Side-chain changes in an antibody Fv directed at FTF0898c

A site that mixes nonpolar side chains with acidic and polar groups poses a double problem: a binder must fit the nonpolar surface while compensating any polar groups it strips of water. The UPF0102 protein FTF0898c of Francisella tularensis subsp. tularensis presented such a site, spread over helices, strands and loops. All structures, and all judgments of how a change affected binding, were computed rather than measured.

Target sequence: MQTIEIGNKAELQACKFLHTQALEILAHNFKALPYGEIDIIALDKDTLIFIEVKYRSKTKFAQAEEMLTYSKQQKLVNSASIYLQHNPQYQDYQCRFDLIAINESNINWIKNAFGVI

Starting Fv: VH: EVQLVESGGGLVQPGGSLRLSCAASGFNLFNSWMNWVRQAPGKGLEWVGQIKAKLNSYTTHYAESVKGRFTISRDDSKNSLYLQMNSLKTEDTAVYYCARRNIQTSSGLDYWGQGTTVTVSS VL: DIVMTQTPLSLSVTPGQPASISCKSSQSLVRSSGKTLLNWVLQKPGQSPQRLIYEVSNRASGVPDRFSGSGSGTDFTLKISRVEAEDVGVYYCMQSLSYYTFGQGTKLEIK

Predicted complex (target, then binder):
């Protein structure tokens, strides 16, 4: 209960932040059972951005690898695949996966949080 | 360091089959669209086909000249790309390159392998 | 299919002199986002192709600033301000809007 409410507040905060960055929000809490869900899907011109939102308490932010395990990365990719199947107009768009880490004072937007060498 | 290494080329008779491989290292094939491009002796570059990433359901697209005869596949767990070539013709004689398009960054084919030679001759 | 047409197909240049290669596409290469997906690829003698320029005018990493790309819509130009011996090879334009097609190539030689 409390964790869900905190997560929802963090996701809303991330959406507001992304609007200030001129991103179009395409979806919030996209569900792709049995694979999982994507917190935010946004569009920056012709780039689709699949975003995981993590809330952290007052401690410093961890590295992206610590916040996005390989298993979570796979779930995000599988869920994004379902989104693209439902939205074929985006099949040729560039895609990336971002992490937004939030505490009460800060938003840390990690672009290309995985899948880039 | 990013590297793409093709293998499996050789001499084959018209009507025959051959399977090419491309081993990727220095990056995870996972988020890349992968392409085959060929170059006939003394000729220019000709795109052969593309396979998209897992997030795109591995969809494929082929140049008209090879459609129905060539099949692109990939195995992300082995970081490898494949080209199955069937019903080979003499005009398929070429050096075959694998080339990467990174779906997280813009545009073009940013890395190319060294190529493998296919000769289709009686 | 988008057809790419290069001129000239062969170019012989004295070292230190400029070179210019034209590329025309059969249709606009502008994506809905406003990006123009025209690329230049260089194949040096005995080597595999390598990316030279992407999105009309952006040099790939390690490409000297004597190379510049320009153009819009369907008409594009690659310029080399001062040709050096290492610049010999075949230059291809390539569209990446609808899969990929290459121009015929322009062979650059040193006199």
């Amino acid at each position: 209960m409390q964790t869900i409410e905190i997560g929802n507040k963090a996701e809303l905060q991330a959406c507001k932040f992304l609007h200030t960055q001129a991103l179009e929000i395409l979806a919030h809490n996209f569900k792709a059972l049995p694979y999982g869900e994507i917190d935010i899907i946004a569009l920056d011109k012709d780039t689709l951005i699949f975003i995981e939102v993590k809330y952290r308490s007052k401690t410093k932010f961890a590295q992206a690898e610590e916040m996005l395990t390989y298993s979570k990365q796979q779930k995000l990719v599988n869920s994004a695949s379902i989104y693209l199947q439902h939205n074929p107009q985006y099949q040729d768009y560039q895609c990336r996966f971002d992490l937004i880490a939030i505490n009460e004072s800060n938003i840390n937007w990690i672009k290309n949080a995985f899948g880039v060498i | 360091e990013v590297q793409l290494v093709e293998s499996g080329g050789g001499l084959v008779q018209p009507g025959g089959s051959l399977r090419l491989s491309c081993a990727a290292s220095g990056f995870n094939l996972f988020n890349s669209w992968m392409n085959w491009v060929r170059q006939a002796p003394g000729k220019g570059l000709e795109w052969v086909g593309q396979i998209k990433a897992k997030l795109n359901s591995y969809t494929t697209h082929y140049a008209e000249s090879v459609k129905g005869r060539f099949t692109i596949s990939r195995d992300d767990s082995k970081n490898s790309l494949y080209l199955q070539m069937n019903s080979l013709k003499t005009e398929d004689t070429a050096v075959y390159y694998c080339a990467r398009r990174n779906i997280q960054t813009s545009s073009g084919l940013d890395y190319w392998g060294q190529g493998t030679t296919v000769t289709v001759s009686s | 299919d988008i057809v790419m047409t290069q001129t000239p197909l062969s170019l012989s240049v004295t070292p230190g002199q400029p070179a210019s290669i034209s590329c025309k596409s059969s249709q606009s290469l502008v994506r809905s986002s406003g990006k123009t997906l025209l690329n230049w690829v260089l194949q040096k003698p005995g080597q595999s192709p390598q990316r030279l320029i992407y999105e009309v005018s952006n040099r790939a990493s390690g490409v000297p600033d004597r190379f510049s790309g320009s153009g819009s819509g369907t008409d594009f130009t690659l310029k080399i301000s001062r040709v050096e011996a290492e610049d010999v090879g075949v230059y291809y334009c390539m569209q990446s809007l609808s899969y990929y097609t290459f121009g015929q190539g322009t062979k650059l030689e040193i006199k």

Numbering is sequential along each chain. Binder residues carry VH or VL, and all others belong to the target. Each mutant was made from, and compared with, the current lead, initially the starting Fv.

VH L55F replaced a CDR-H2 leucine that lay against Phe50, Ala80, Leu84, Cys95 and Phe97 and hydrogen-bonded through its backbone to Ser81. Relative to the current lead, predicted binding deteriorated sharply, and the change was dropped. The mutant could not be placed reliably on the target. A rigid aromatic ring was probably too bulky for this nonpolar patch.

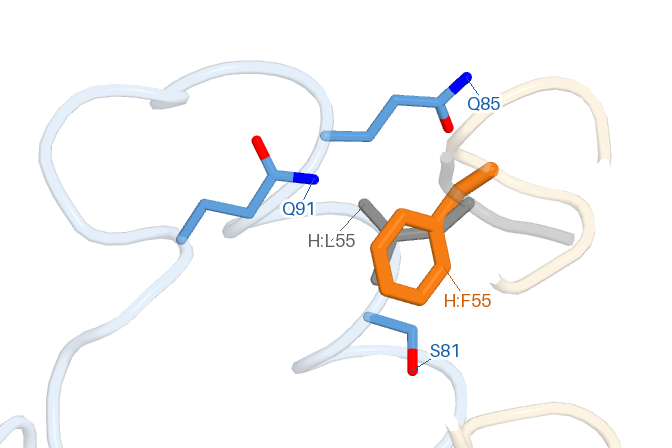
VH L55F, with the old binder laid onto the new pose, showing the old side chain in gray, the new in orange and target Ser81, Gln85 and Gln91 in blue. Each close-up shows one of several predicted models, with close polar atoms joined by dashes; the text goes by what most predictions agree on, which may be fewer bonds.

VL R31F removed a CDR-L1 arginine that rested against Asp46 in a salt bridge. The change seemed to matter little for modelled binding and was not kept. Phenylalanine contacted Asp46 and Tyr93, and VL Ser32 gained a hydrogen bond to Tyr93, while VH contacts with Val77 and Phe97 were lost. The new interactions may have offset the losses.

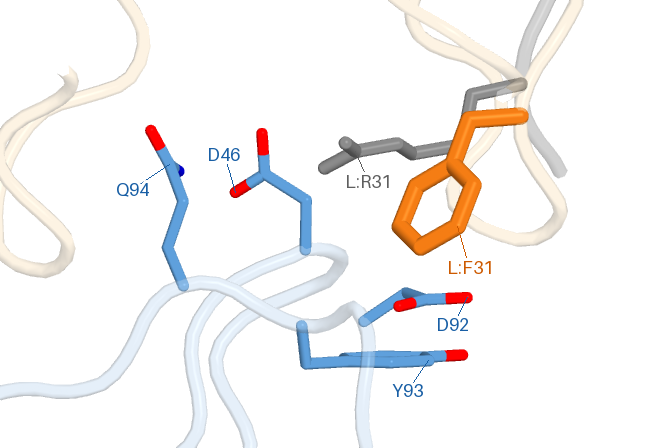
VL R31F with target Asp46, Asp92, Tyr93 and Gln94.

VH F27M altered a CDR-H1 phenylalanine packed against Ile117. The mutant was predicted to be a slightly better binder and became the current lead. Methionine only grazed Ile117, so the contacts did not explain the small gain.

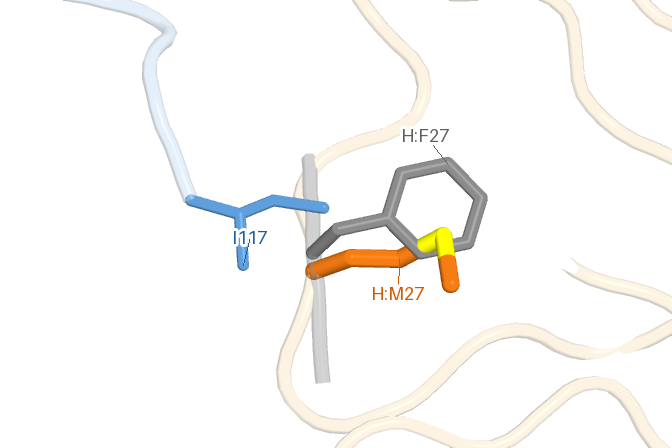
VH F27M with target Ile117.

VH F30N exchanged a CDR-H1 ring lying on the helical residues Gln74 and Val77 for a small amide. The modelled complex stayed about as stable as before, and the lead was retained. Asparagine merely brushed Tyr70, while VH Leu55 gained contact with Ser81 and VL Lys35 lost a hydrogen bond to Gln94. The ring apparently contributed little overall.

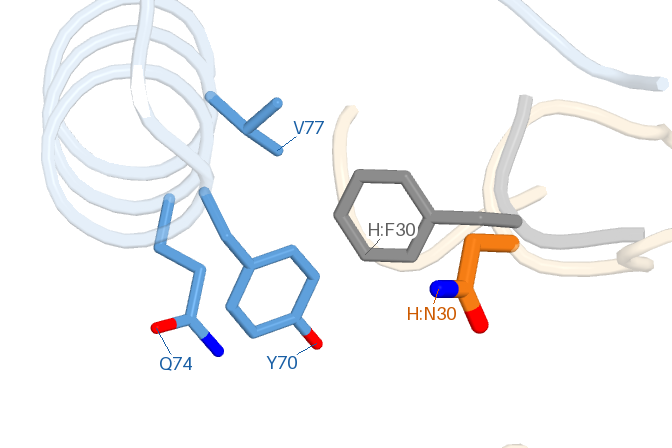
VH F30N with target Tyr70, Gln74 and Val77.

VH N56K replaced a CDR-H2 asparagine hydrogen-bonded to the backbone of Gln91. The prediction was that binding weakened greatly, and the mutant was discarded. No dependable bound structure emerged. A long, charged side chain may have been hard to accommodate beside the nonpolar patch.

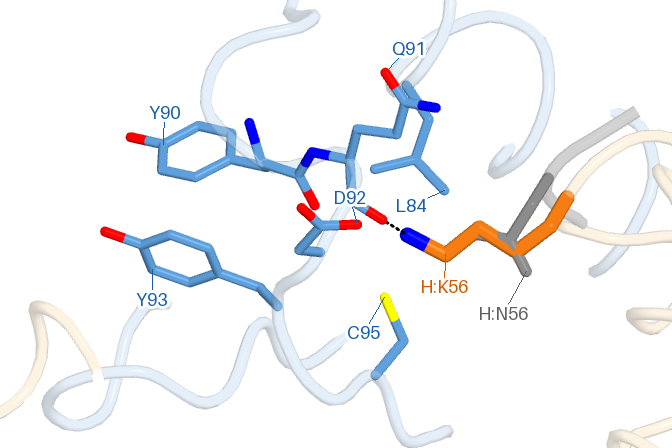
VH N56K with target Leu84, Tyr90, Gln91, Asp92, Tyr93 and Cys95.

VH K54N shortened and neutralized a CDR-H2 lysine in marginal contact with Gln74, Asn78 and Ser81. Computed binding fell far below that of the current lead, so lysine stayed. The mutant had no well-defined position on the target. The light contacts of the lysine did not account for so large a loss, although an effect on loop shape was possible.

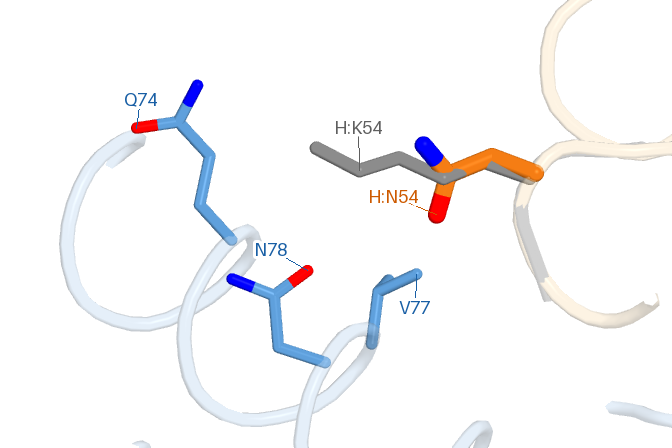
VH K54N with target Gln74, Val77 and Asn78.

VH S106N enlarged a CDR-H3 serine that hydrogen-bonded to Gln94. The change appeared neutral for predicted binding and was set aside. Asparagine packed against Gln94 instead, and VL Lys35 lost its bond to that residue. New hydrogen bonds from VH Asn31 to the Gly115 backbone and from the VH Lys54 backbone to Ser81 may have compensated.

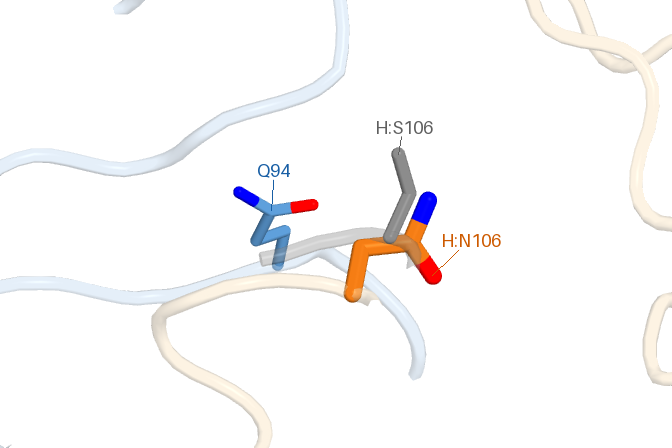
VH S106N with target Gln94.

VH W33N removed a CDR-H1 tryptophan that lay against Asp92. The mutant was predicted to be a far poorer binder than the current lead and was rejected. Its binding mode could not be assigned with confidence. The broad indole probably supplied packing, and perhaps support for neighbouring loops, that a small amide could not.

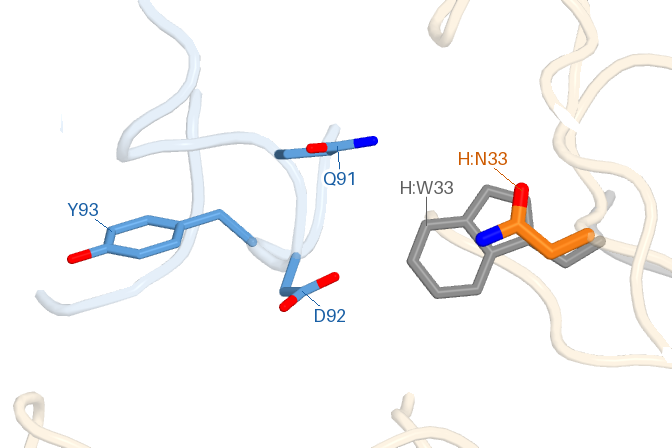
VH W33N with target Gln91, Asp92 and Tyr93.

VH N56H put an imidazole in place of the asparagine bonded to the Gln91 backbone. With this change the modelled complex strengthened, and the mutant became the current lead. Histidine lightly touched Leu84, Gln91 and Cys95. Elsewhere, VH Asn28 gained a main-chain hydrogen bond with Ile117 and VH Phe30 lost contact with Gln74. The original bond was evidently dispensable, and a compact, largely neutral ring may have suited this partly nonpolar spot better than lysine had.

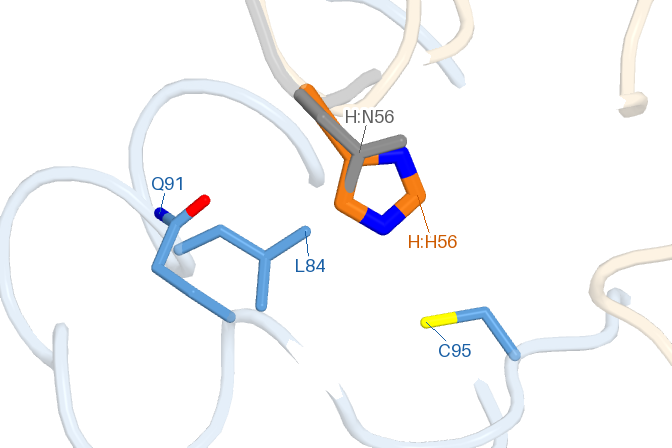
VH N56H with target Leu84, Gln91 and Cys95.

VH N31L replaced a CDR-H1 asparagine that scarcely reached Phe114 and Gly115. Binding was expected to be slightly stronger, and the change was carried forward. Leucine settled against Phe97, Phe114 and Gly115, and VH Gln104 also met Gly115. Covering aromatic surface probably helped, though the loss of hydrogen bonds from VH Asn28 to Ile117 and VH Lys54 to Gln74 may have limited the gain.

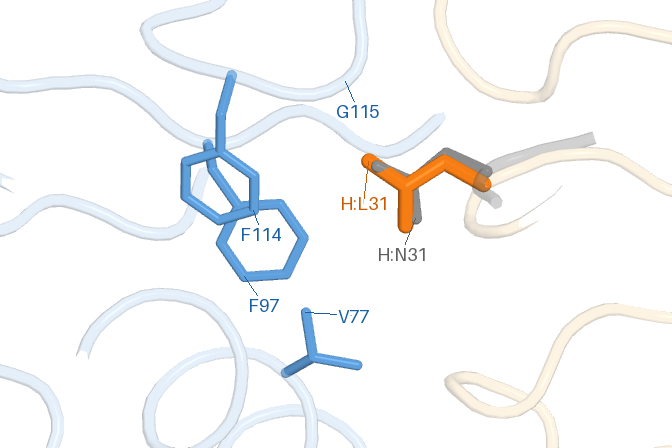
VH N31L with target Val77, Phe97, Phe114 and Gly115.

VL R31Q substituted a neutral amide for the arginine paired with Asp46. Relative to the current lead, predicted binding deteriorated, and arginine was retained. Glutamine still touched Asp46 but could not form a salt bridge. Since phenylalanine had been tolerated in the starting Fv, losing the charge may have been costly only when nothing, such as packing against Tyr93, made up for it.

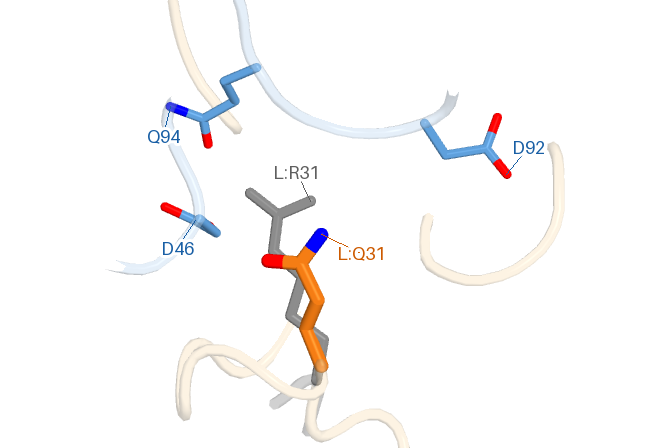
VL R31Q with target Asp46, Asp92 and Gln94.

VH L55W introduced an indole where leucine contacted Ala80, Leu84, Cys95 and Phe97 and made a backbone hydrogen bond to Ser81. The change seemed to hurt modelled binding severely and was abandoned. As with phenylalanine, no trustworthy complex was obtained, which again suggested a size limit.

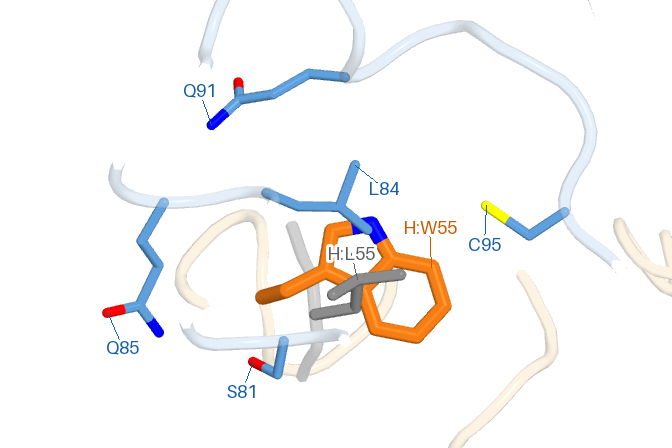
VH L55W, with the old binder laid onto the new pose, and target Ser81, Leu84, Gln85, Gln91 and Cys95.

VH G26V added a branched side chain to a CDR-H1 glycine in glancing contact with Ile117. The mutant was predicted to bind about as well as the current lead and was not adopted. Valine remained just as peripheral. Contacts gained elsewhere with Val116 and Ile117 may have balanced those lost with Asn78 and Gly115.

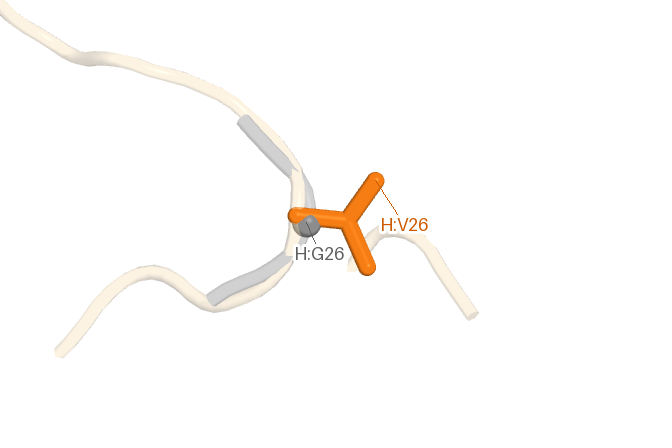
VH G26V, with no target residue near enough to be drawn.

VH L55T placed a smaller, partly polar residue at the leucine that covered Ala80, Leu84, Cys95 and Phe97. The computed complex held together much as before, and leucine was kept. Of those partners, threonine retained only Phe97, and CDR-H3 lost hydrogen bonds to the Cys95 and Phe114 backbones. Neighbours appeared to compensate, as VH His56 packed against Leu84, VH Trp33 met Tyr93 and the VH Lys54 backbone bonded to Ser81. Underfilling this space seemed easier to absorb than overfilling it.

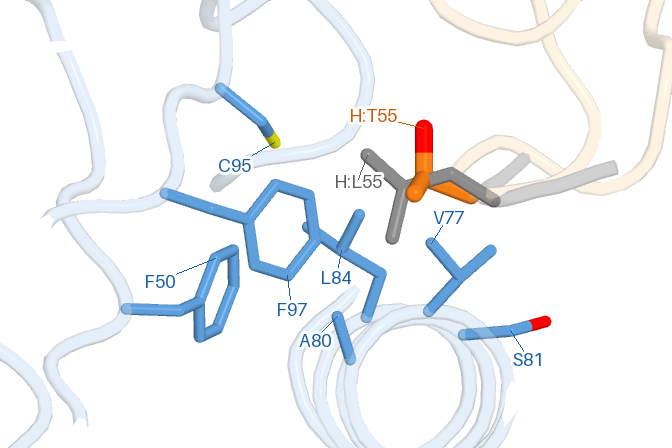
VH L55T with target Phe50, Val77, Ala80, Ser81, Leu84, Cys95 and Phe97.

VH L31S exchanged the leucine lying on Phe97, Phe114 and Gly115 for a small hydroxyl side chain. The calculation indicated weaker binding, and the mutant was dropped. Serine touched Gly115 and hydrogen-bonded to its backbone but reached neither aromatic ring. As the comparison with asparagine had suggested, nonpolar coverage was probably worth more here than a polar contact.

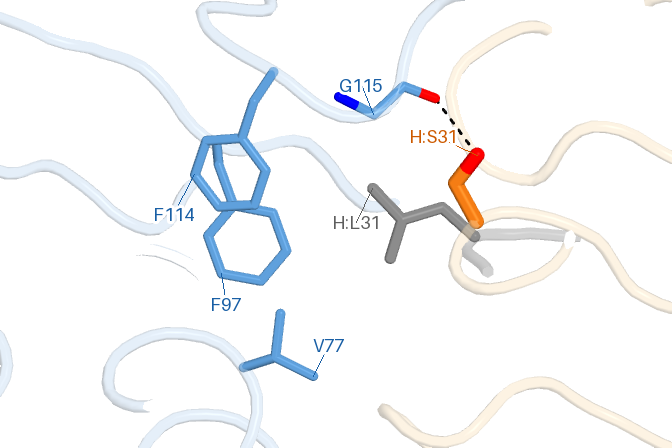
VH L31S with target Val77, Phe97, Phe114 and Gly115.

VH K52R altered the CDR-H2 lysine that formed a salt bridge with Asp92. Predicted binding improved, and this mutant became the current lead. Arginine made the same salt bridge, so the contacts alone did not explain the gain. Its planar guanidinium group may have met the carboxylate with better geometry.

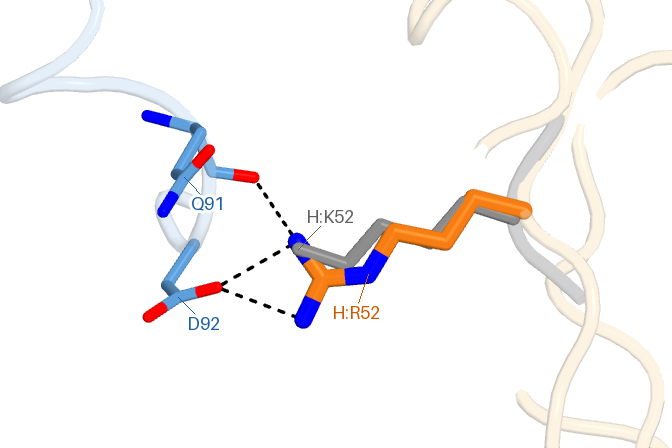
VH K52R with target Gln91 and Asp92.

VH S106N was made in this newer lead, where the serine only skimmed Gln94. It seemed to make little difference to computed binding and was not retained. Asparagine was similarly loose against Gln94, consistent with a peripheral role, and added contacts elsewhere with Leu84, Val116 and Ile117 brought no evident benefit.

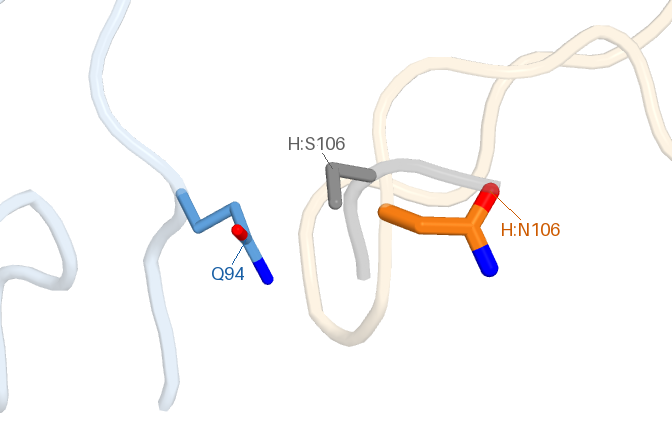
VH S106N in the newer lead, with target Gln94.

VH F30S removed the ring resting on Gln74 and Val77. Against the current lead, the mutant was predicted to be an essentially unchanged binder, and phenylalanine stayed. Serine made only faint contact with Val116. VH Leu31 and VH Leu55 both lost Phe97 while gaining Val116 and Ser81, respectively, suggesting that the interface could readjust without the ring.

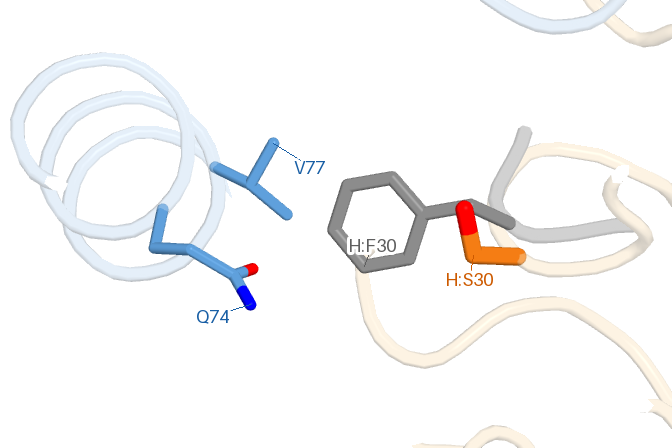
VH F30S with target Gln74 and Val77.

The best design overall carried VH F27M/N31L/K52R/N56H with an unchanged VL. It was predicted to bind far better than the starting Fv, and its interface was modelled with moderate confidence.

Final Fv: VH: EVQLVESGGGLVQPGGSLRLSCAASGMNLFLSWMNWVRQAPGKGLEWVGQIRAKLHSYTTHYAESVKGRFTISRDDSKNSLYLQMNSLKTEDTAVYYCARRNIQTSSGLDYWGQGTTVTVSS VL: DIVMTQTPLSLSVTPGQPASISCKSSQSLVRSSGKTLLNWVLQKPGQSPQRLIYEVSNRASGVPDRFSGSGSGTDFTLKISRVEAEDVGVYYCMQSLSYYTFGQGTKLEIK

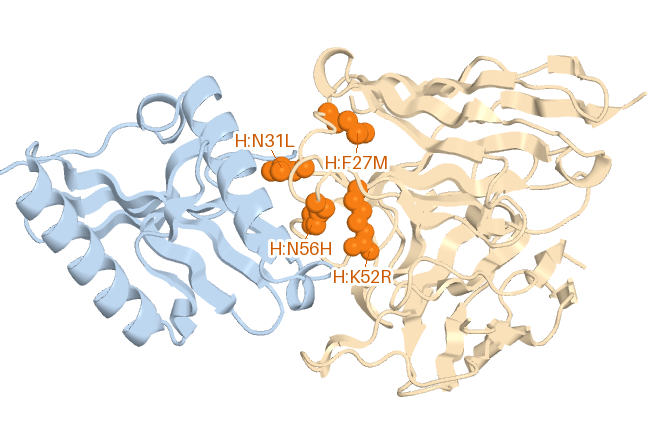
The whole final complex, with the target pale blue, the binder pale orange and side chains that differ from the start as orange spheres.

Taken together, the predictions favored moderately sized nonpolar side chains around Phe97 and positive charge opposite the target's aspartates. Leucine was preferred to asparagine or serine at VH 31, leucine or threonine served at VH 55, and histidine did best at VH 56. Asp92 was best met by arginine at VH 52 alongside VH Trp33, and Asp46 by VL Arg31, for which phenylalanine was a tolerated substitute. Methionine held a slight, unexplained advantage at VH 27. In the final model, VH Ile103 also paired with the Cys95 backbone and VH Gln104 engaged Gln94, Arg96, Asn112, Gly115 and Val116, although neither was varied.

The predictions argued against aromatic bulk at VH 55, lysine at VH 56, asparagine in place of VH Trp33 or VH Lys54, serine at VH 31 and glutamine at VL 31. They were largely indifferent to the changes tried at VH 26, 30 and 106.